# A helical minibinder against a PTS EIIA domain

The surface covered by this binder lay on the PTS EIIA type-2 domain-containing protein of Limosilactobacillus fermentum. It spanned helices, strands and loops, and mixed nonpolar side chains with charged ones. The binder, a 73-residue miniprotein, laid two helices across it. All structures and outcomes here were predicted by a model rather than measured, and real binding may differ.

Target sequence: MKKFIIWNAEMPSGTKEGFMDWEANFLAQEGIVGNIQSVKQALKEREDAGSTLITEQLALPHFKIDEAKEAAIIFVQSAQPIAEWELGISIDRFLCIVVPDSKNKKDLEQLKNFFVWMASDGILEELSLGSKEVVQGLISQMED

Starting binder sequence: HLTPEEDRQQGAQPLREILAALDAWVGTKVRHAKAVGRAKGKTEAQLAEDERKLREIGEHLKAMFRPMLAELQ

Predicted starting complex, target first:
Amino acid sequence: MKKFIIWNAEMPSGTKEGFMDWEANFLAQEGIVGNIQSVKQALKEREDAGSTLITEQLALPHFKIDEAKEAAIIFVQSAQPIAEWELGISIDRFLCIVVPDSKNKKDLEQLKNFFVWMASDGILEELSLGSKEVVQGLISQMED
Amino acid sequence: HLTPEEDRQQGAQPLREILAALDAWVGTKVRHAKAVGRAKGKTEAQLAEDERKLREIGEHLKAMFRPMLAELQ
Repeated sequence: MKKFIIWNAEMPSGTKEGFMDWEANFLAQEGIVGNIQSVKQALKEREDAGSTLITEQLALPHFKIDEAKEAAIIFVQSAQPIAEWELGISIDRFLCIVVPDSKNKKDLEQLKNFFVWMASDGILEELSLGSKEVVQGLISQMED
Repeated sequence: HLTPEEDRQQGAQPLREILAALDAWVGTKVRHAKAVGRAKGKTEAQLAEDERKLREIGEHLKAMFRPMLAELQ
């Protein structure tokens, strides 16, 4: 499973679509996916299906696409807030989850450890409001 | 060397644990959101709506894994 922490990310625009463009291009640059449009479509479909806001400051975008073989956890703090993430709500923090192929037992085990870790008291609050150093420390302590 | 049955159980175990971890996470987050919301003076209707939203996110997450587990049974 791959883990990324991106601070002060420059988005193509301050819109939800700008975030989706950034995320899809990031995953392609890191070799996690090959098809940028499939990622953008998956992100759009998830947001259209309902909220991903797990705190007032943090969204949890997540998707599964066939070409993604490995799990990935991507924490992003955007340089500018994304306006109208939901009606009247701007946010600048995202914890993105790429679900691995069902045959990738190792990455499914690591993703299980991530969900157990995320359930710990105070983790989501620190990801929402904590400093760069605190967030990096918490994610680095996540057991593989 | 795993038998075919042992291999299926090894593949199924992390999926069962993911589903359980998501349930535990939703339970913890709902309890925390209710405590904070009550301290802020939210009504019972507002607290119920906050809970509904959190449970909906949990269901969307679990829906990505249920088909994988079903394929192993």

Each design was compared with the parent sequence, meaning the best one up to that point.

## The middle of the two helices

The first design changed binder Leu61 to Asp and Phe65 to Ile, both on the second helix. Leu61 had rested against target Leu60 and His62, and Phe65 against target Val99, Leu111 and Phe115. Predicted binding after these substitutions was far weaker.

Asp61 formed a salt bridge with target Arg46 and a hydrogen bond to His62, but Ile65 found no stable partner and the binder shifted. The polar contacts probably could not repay the lost nonpolar packing, although neither substitution could be blamed alone.

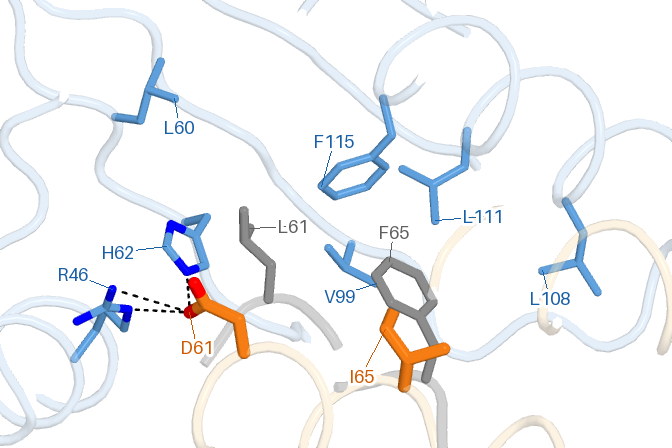
Leu61 to Asp and Phe65 to Ile near target Arg46, His62 and Phe115, with old side chains gray, new ones orange and target residues blue. Only one of the repeated predictions is pictured each time, with dashes for its possible hydrogen bonds; the description keeps to bonds found in a majority of the models.

On the first helix, binder Ile18, which touched target Lys112 and Phe115, was changed to Asp. Under this substitution, modelled affinity fell sharply. The binder could no longer be placed reliably, perhaps because a carboxylate is costly to strip of water and bury beside an aromatic ring.

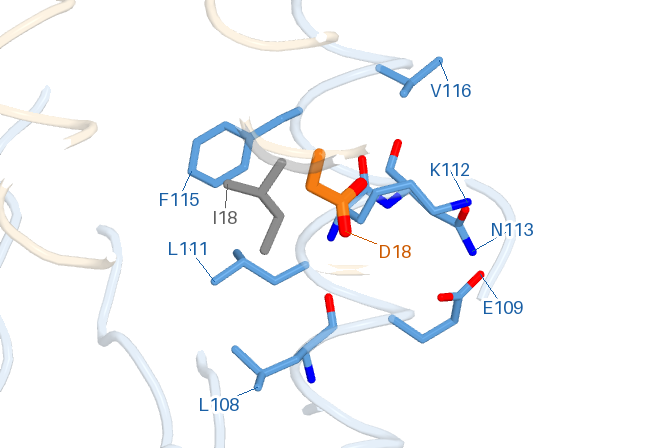
Ile18 to Asp, overlaid on the parent pose near target Lys112 and Phe115.

Binder Phe65 to Val altered only the residue that met target Val99, Leu111 and Phe115. This substitution greatly weakened predicted binding. No dependable arrangement of the complex emerged. Valine, like isoleucine, is short and branched, and probably could not span the patch that the ring had covered.

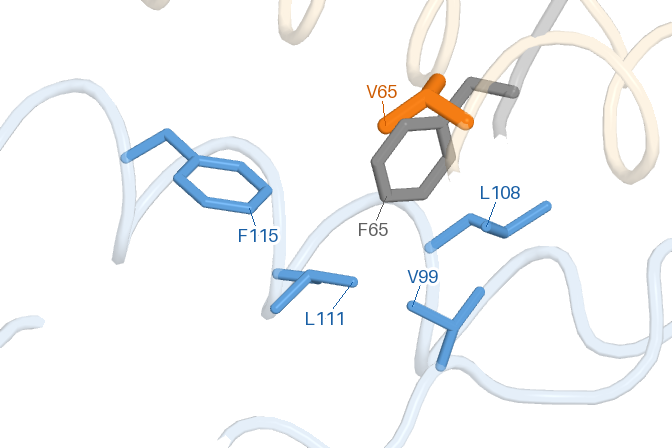
Phe65 to Val, overlaid on the parent pose near target Val99, Leu111 and Phe115.

## The surface around target Ala119 and Glu125

Binder Trp25, lying against target Ile54, Met118, Ala119 and Leu124, was changed to Phe. Computed binding afterward was stronger, and Phe25 entered the parent sequence. The smaller ring touched the same four residues, while binder Leu61 lost contact with target Leu60. Phenylalanine may have fitted more comfortably, but the contacts did not explain the gain.

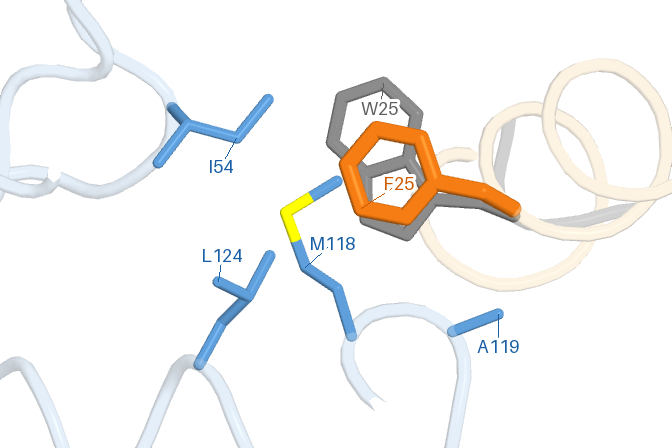
Trp25 to Phe among target Ile54, Met118, Ala119 and Leu124.

The next design combined binder Leu22 to Arg with Phe25 to Leu, replacing both that ring and a leucine that touched target Phe115. Under the pair, expected affinity dropped steeply. The binder's placement became uncertain. A charge beside Phe115 was a plausible cause, though its effect could not be separated from the loss of the ring.

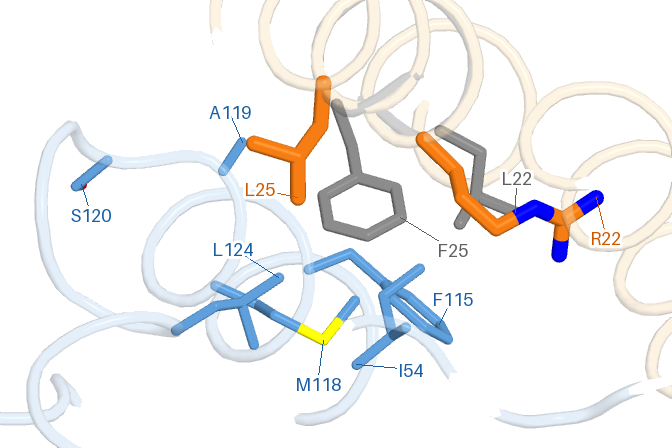
Leu22 to Arg and Phe25 to Leu, overlaid on the parent pose near target Phe115 and Met118.

Binder Phe25 to Met put a flexible chain where the ring had met target Ile54, Met118, Ala119 and Leu124. This left predicted binding about as it was, and Phe25 stayed. Methionine reached only Met118 and Ala119, while binder Leu54 picked up target Ile54, which may have compensated.

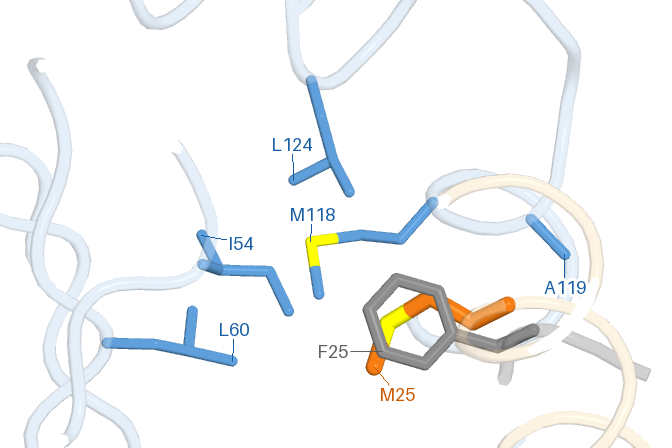
Phe25 to Met near target Ile54, Met118 and Ala119.

Further along the first helix, binder His32, hydrogen-bonded to target Glu125, was changed to Arg. Modelled binding afterward was essentially the same, so His32 remained. Arginine formed salt bridges with target Asp121 and Glu125, but such pairs compete with water and probably added little over the existing bond.

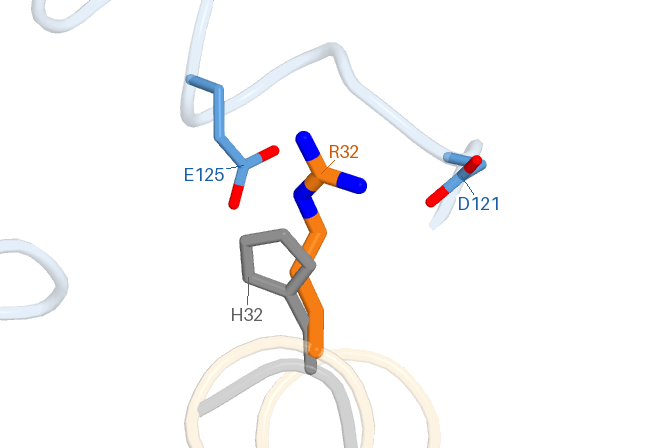
His32 to Arg beside target Asp121 and Glu125.

Binder Phe25 to Glu replaced the ring facing target Ile54, Met118, Ala119 and Leu124 with an acid. Under this substitution, predicted affinity went far down. The model gave no trustworthy placement. In this parent sequence, glutamate may have pushed its charge into the nonpolar patch without finding a polar partner.

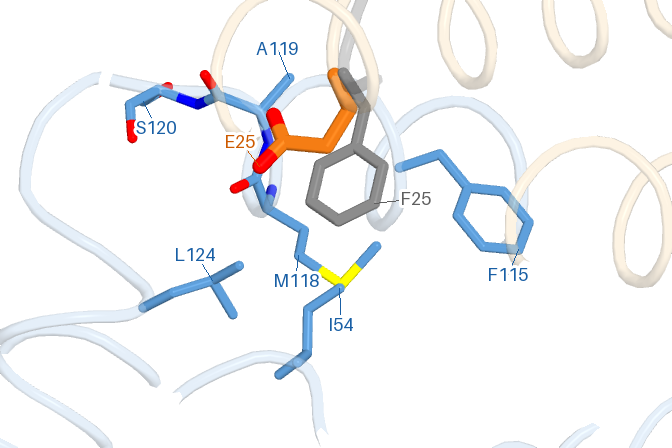
Phe25 to Glu, overlaid on the parent pose near target Ile54, Met118 and Leu124.

Binder Lys29, which formed a salt bridge with target Glu125, was changed to Ala. The substitution strengthened computed binding and was carried forward. Ala29 settled against target Ile54, binder Phe25 reached target Leu60, and binder Thr28 touched target Ala119 and hydrogen-bonded to its backbone. The small side chain apparently let the helix seat more closely, which seemed worth more than the salt bridge.

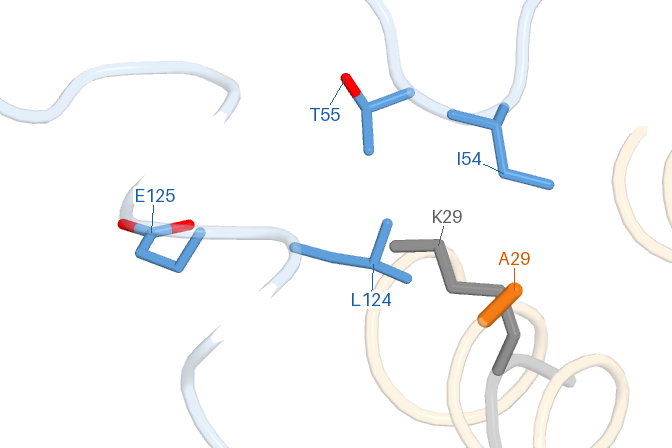
Lys29 to Ala near target Ile54 and Glu125.

## From target His62 to the helix bearing Leu108 and Ala119

On the second helix, binder His60 to Glu was paired with Leu61 to Ser. The old residues had touched target Arg46 and His62, respectively. Predicted binding after the pair was weaker, and neither was kept.

Glu60 only grazed target Arg46 and Ala49, whereas Ser61 hydrogen-bonded to target His62. Binder Ala29 and Ile57 both lost contact with target Ile54. The new bond probably did not offset the looser packing, though each substitution's share was unknown.

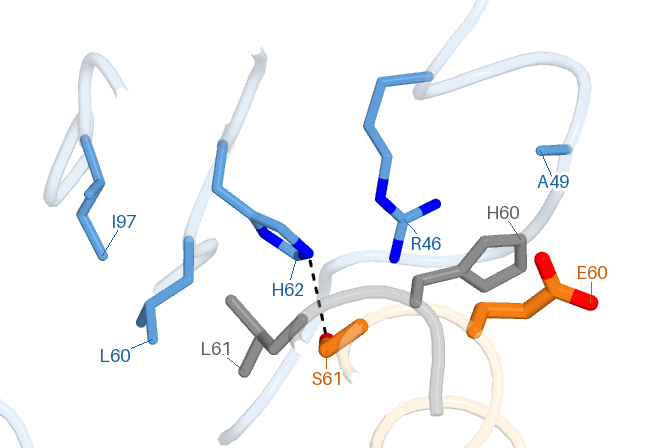
His60 to Glu and Leu61 to Ser near target Arg46, Ala49 and His62.

Near the start of the first helix, binder Gly11 to Thr came with Pro14 to Ile. Glycine had scarcely reached target Leu108, while proline lay against it. Under these substitutions, expected affinity went up, and both joined the parent sequence.

Both new residues touched target Lys105, and Ile14 kept the contact with Leu108. Added packing may have helped, as may a steadier helix, since glycine and proline both tend to disrupt one. The credit belonged to the pair.

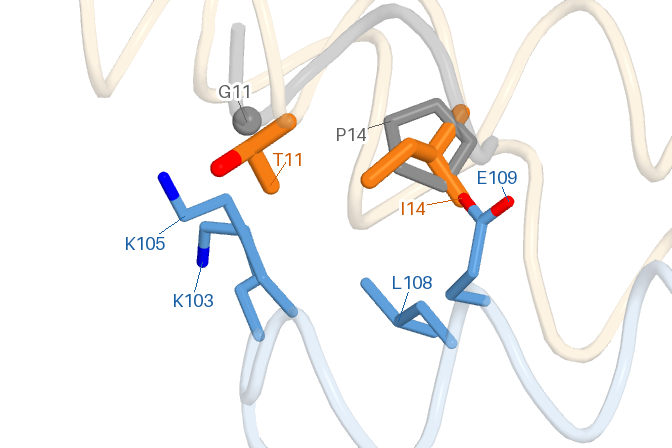
Gly11 to Thr and Pro14 to Ile beside target Lys105 and Leu108.

Binder Phe25, by now touching target Ile54, Leu60, Met118, Ala119 and Leu124, was changed to Asp. This left modelled binding roughly unchanged, and Phe25 was retained. Aspartate still touched Met118 and Ala119 and hydrogen-bonded to the Ala119 backbone. That bond, or support from the substitutions adopted in between, might explain why it was tolerated where glutamate was not. Because the two acids had different parent sequences, the cause remained unclear.

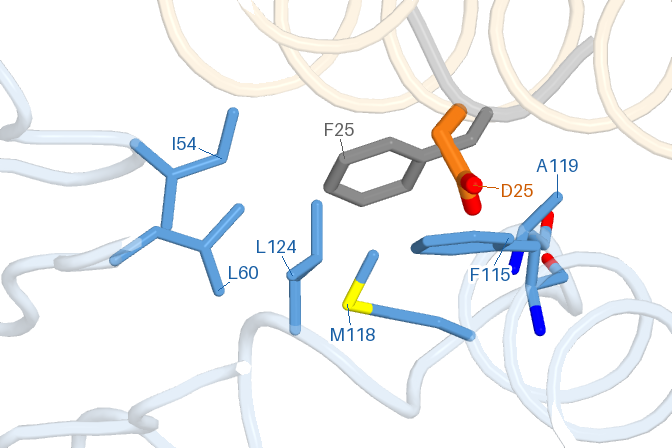
Phe25 to Asp near target Ile54, Met118 and Ala119.

## The target's loops and the rim at Lys105

Binder Glu71 to Ala replaced a residue that formed a salt bridge with target Lys103. Computed binding afterward was about the same, and Glu71 stayed. Alanine hardly reached the lysine, suggesting that this bridge near the helix end had contributed little.

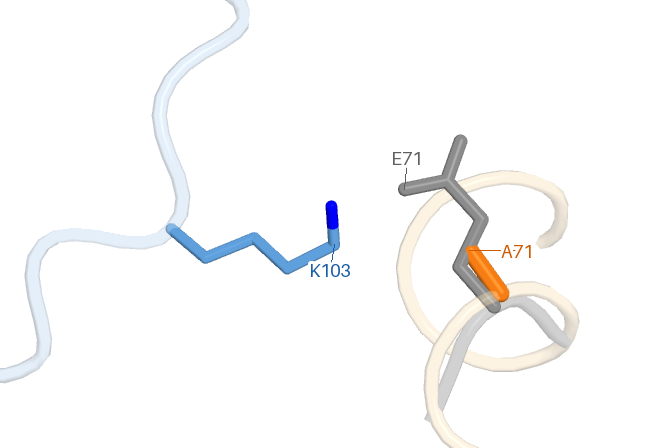
Glu71 to Ala beside target Lys103.

Binder Ile57, set against target loop residues Ser51, Thr52 and Ile54, was changed to Leu. Under this substitution, predicted affinity held steady, and Ile57 remained. Leucine kept Thr52 and Ile54 but lost Ser51, while binder Leu61 gained target Leu60. The loop seemed to accept either nonpolar shape.

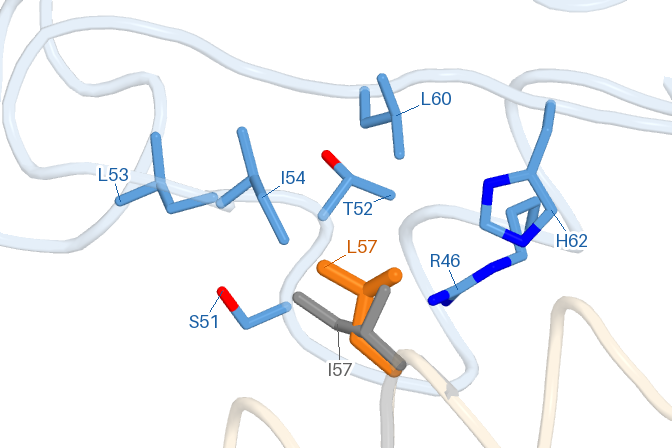
Ile57 to Leu near target Ser51, Thr52 and Ile54.

Binder Ile14 to Thr altered a residue touching target Lys105 and Leu108. The substitution left expected binding much as it was and was not adopted. Threonine kept Leu108 and hydrogen-bonded to target Glu109, while both it and binder Thr11 lacked contact with Lys105. The gains and losses plausibly cancelled.

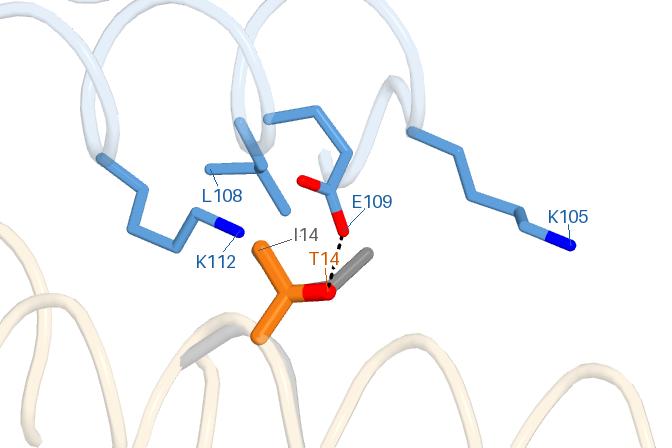
Ile14 to Thr near target Lys105, Leu108 and Glu109.

Binder Leu22 to Val was combined with Lys40 to Gln. The leucine had touched target Phe115, and the lysine had formed a salt bridge with target Glu56. Modelled binding after both was about the same, so the parent sequence stood. Valine still met Phe115 and glutamine hydrogen-bonded to Glu56, so each probably preserved enough of the old interaction.

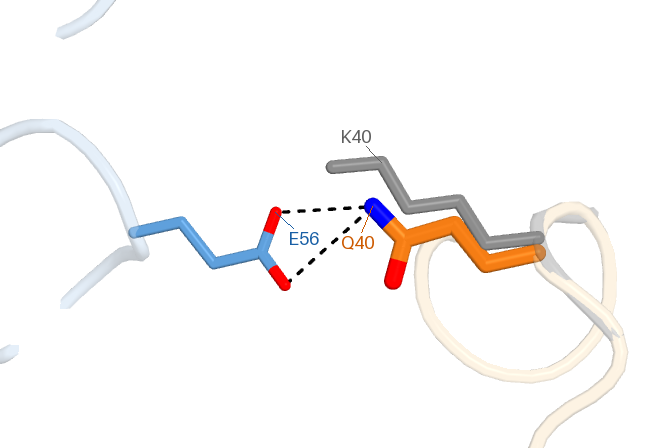
Lys40 to Gln beside target Glu56.

Binder Gln10, hydrogen-bonded to target Lys105, was changed to Glu. Under this substitution, computed affinity barely moved, and Gln10 was kept. The hydrogen bond became a salt bridge, presumably of similar worth at the solvated rim.

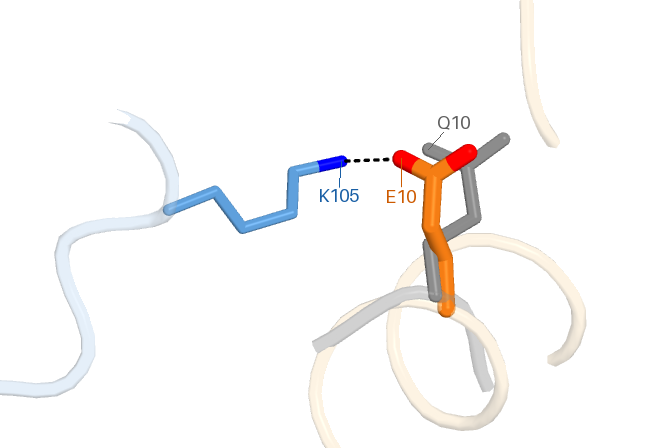
Gln10 to Glu beside target Lys105.

## The interface as a whole

The best design carried Gly11 to Thr, Pro14 to Ile, Trp25 to Phe and Lys29 to Ala. It was predicted to bind far better than the start, with a confidently modelled interface.

Its sequence: HLTPEEDRQQTAQILREILAALDAFVGTAVRHAKAVGRAKGKTEAQLAEDERKLREIGEHLKAMFRPMLAELQ

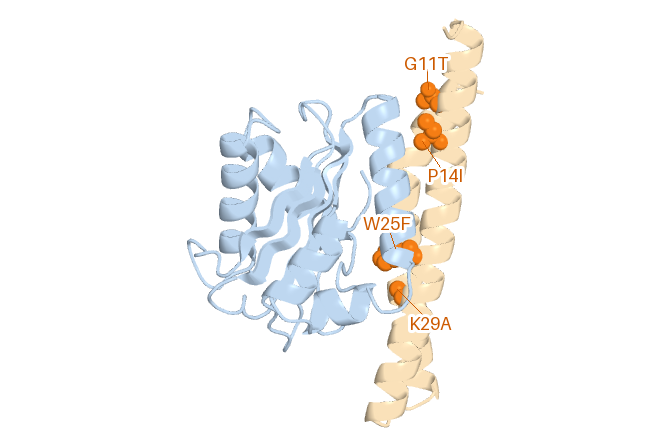
The final complex, with the target pale blue, the binder pale orange and side chains that differ from the start as orange spheres.

The predictions favored a nonpolar center, with binder Ile18 and a large ring at position 65 against target Phe115 and its neighbors, supported by aliphatic residues at binder positions 22, 57 and 61. At binder position 25 they preferred phenylalanine to tryptophan, although methionine and aspartate each matched it in one parent sequence. They also favored a small residue at binder position 29, facing target Ile54, and Thr11 with isoleucine or threonine at 14 over the glycine and proline pair.

The binder changes to avoid, by the same predictions, were aspartate at 18, a short branched residue at 65 and glutamate at 25. Arginine at 22 and polar residues at 61 were also suspect, though tested only alongside other substitutions. Adding salt bridges at the rim brought no clear predicted gain, so close packing appeared to matter more on this surface than extra charge pairs.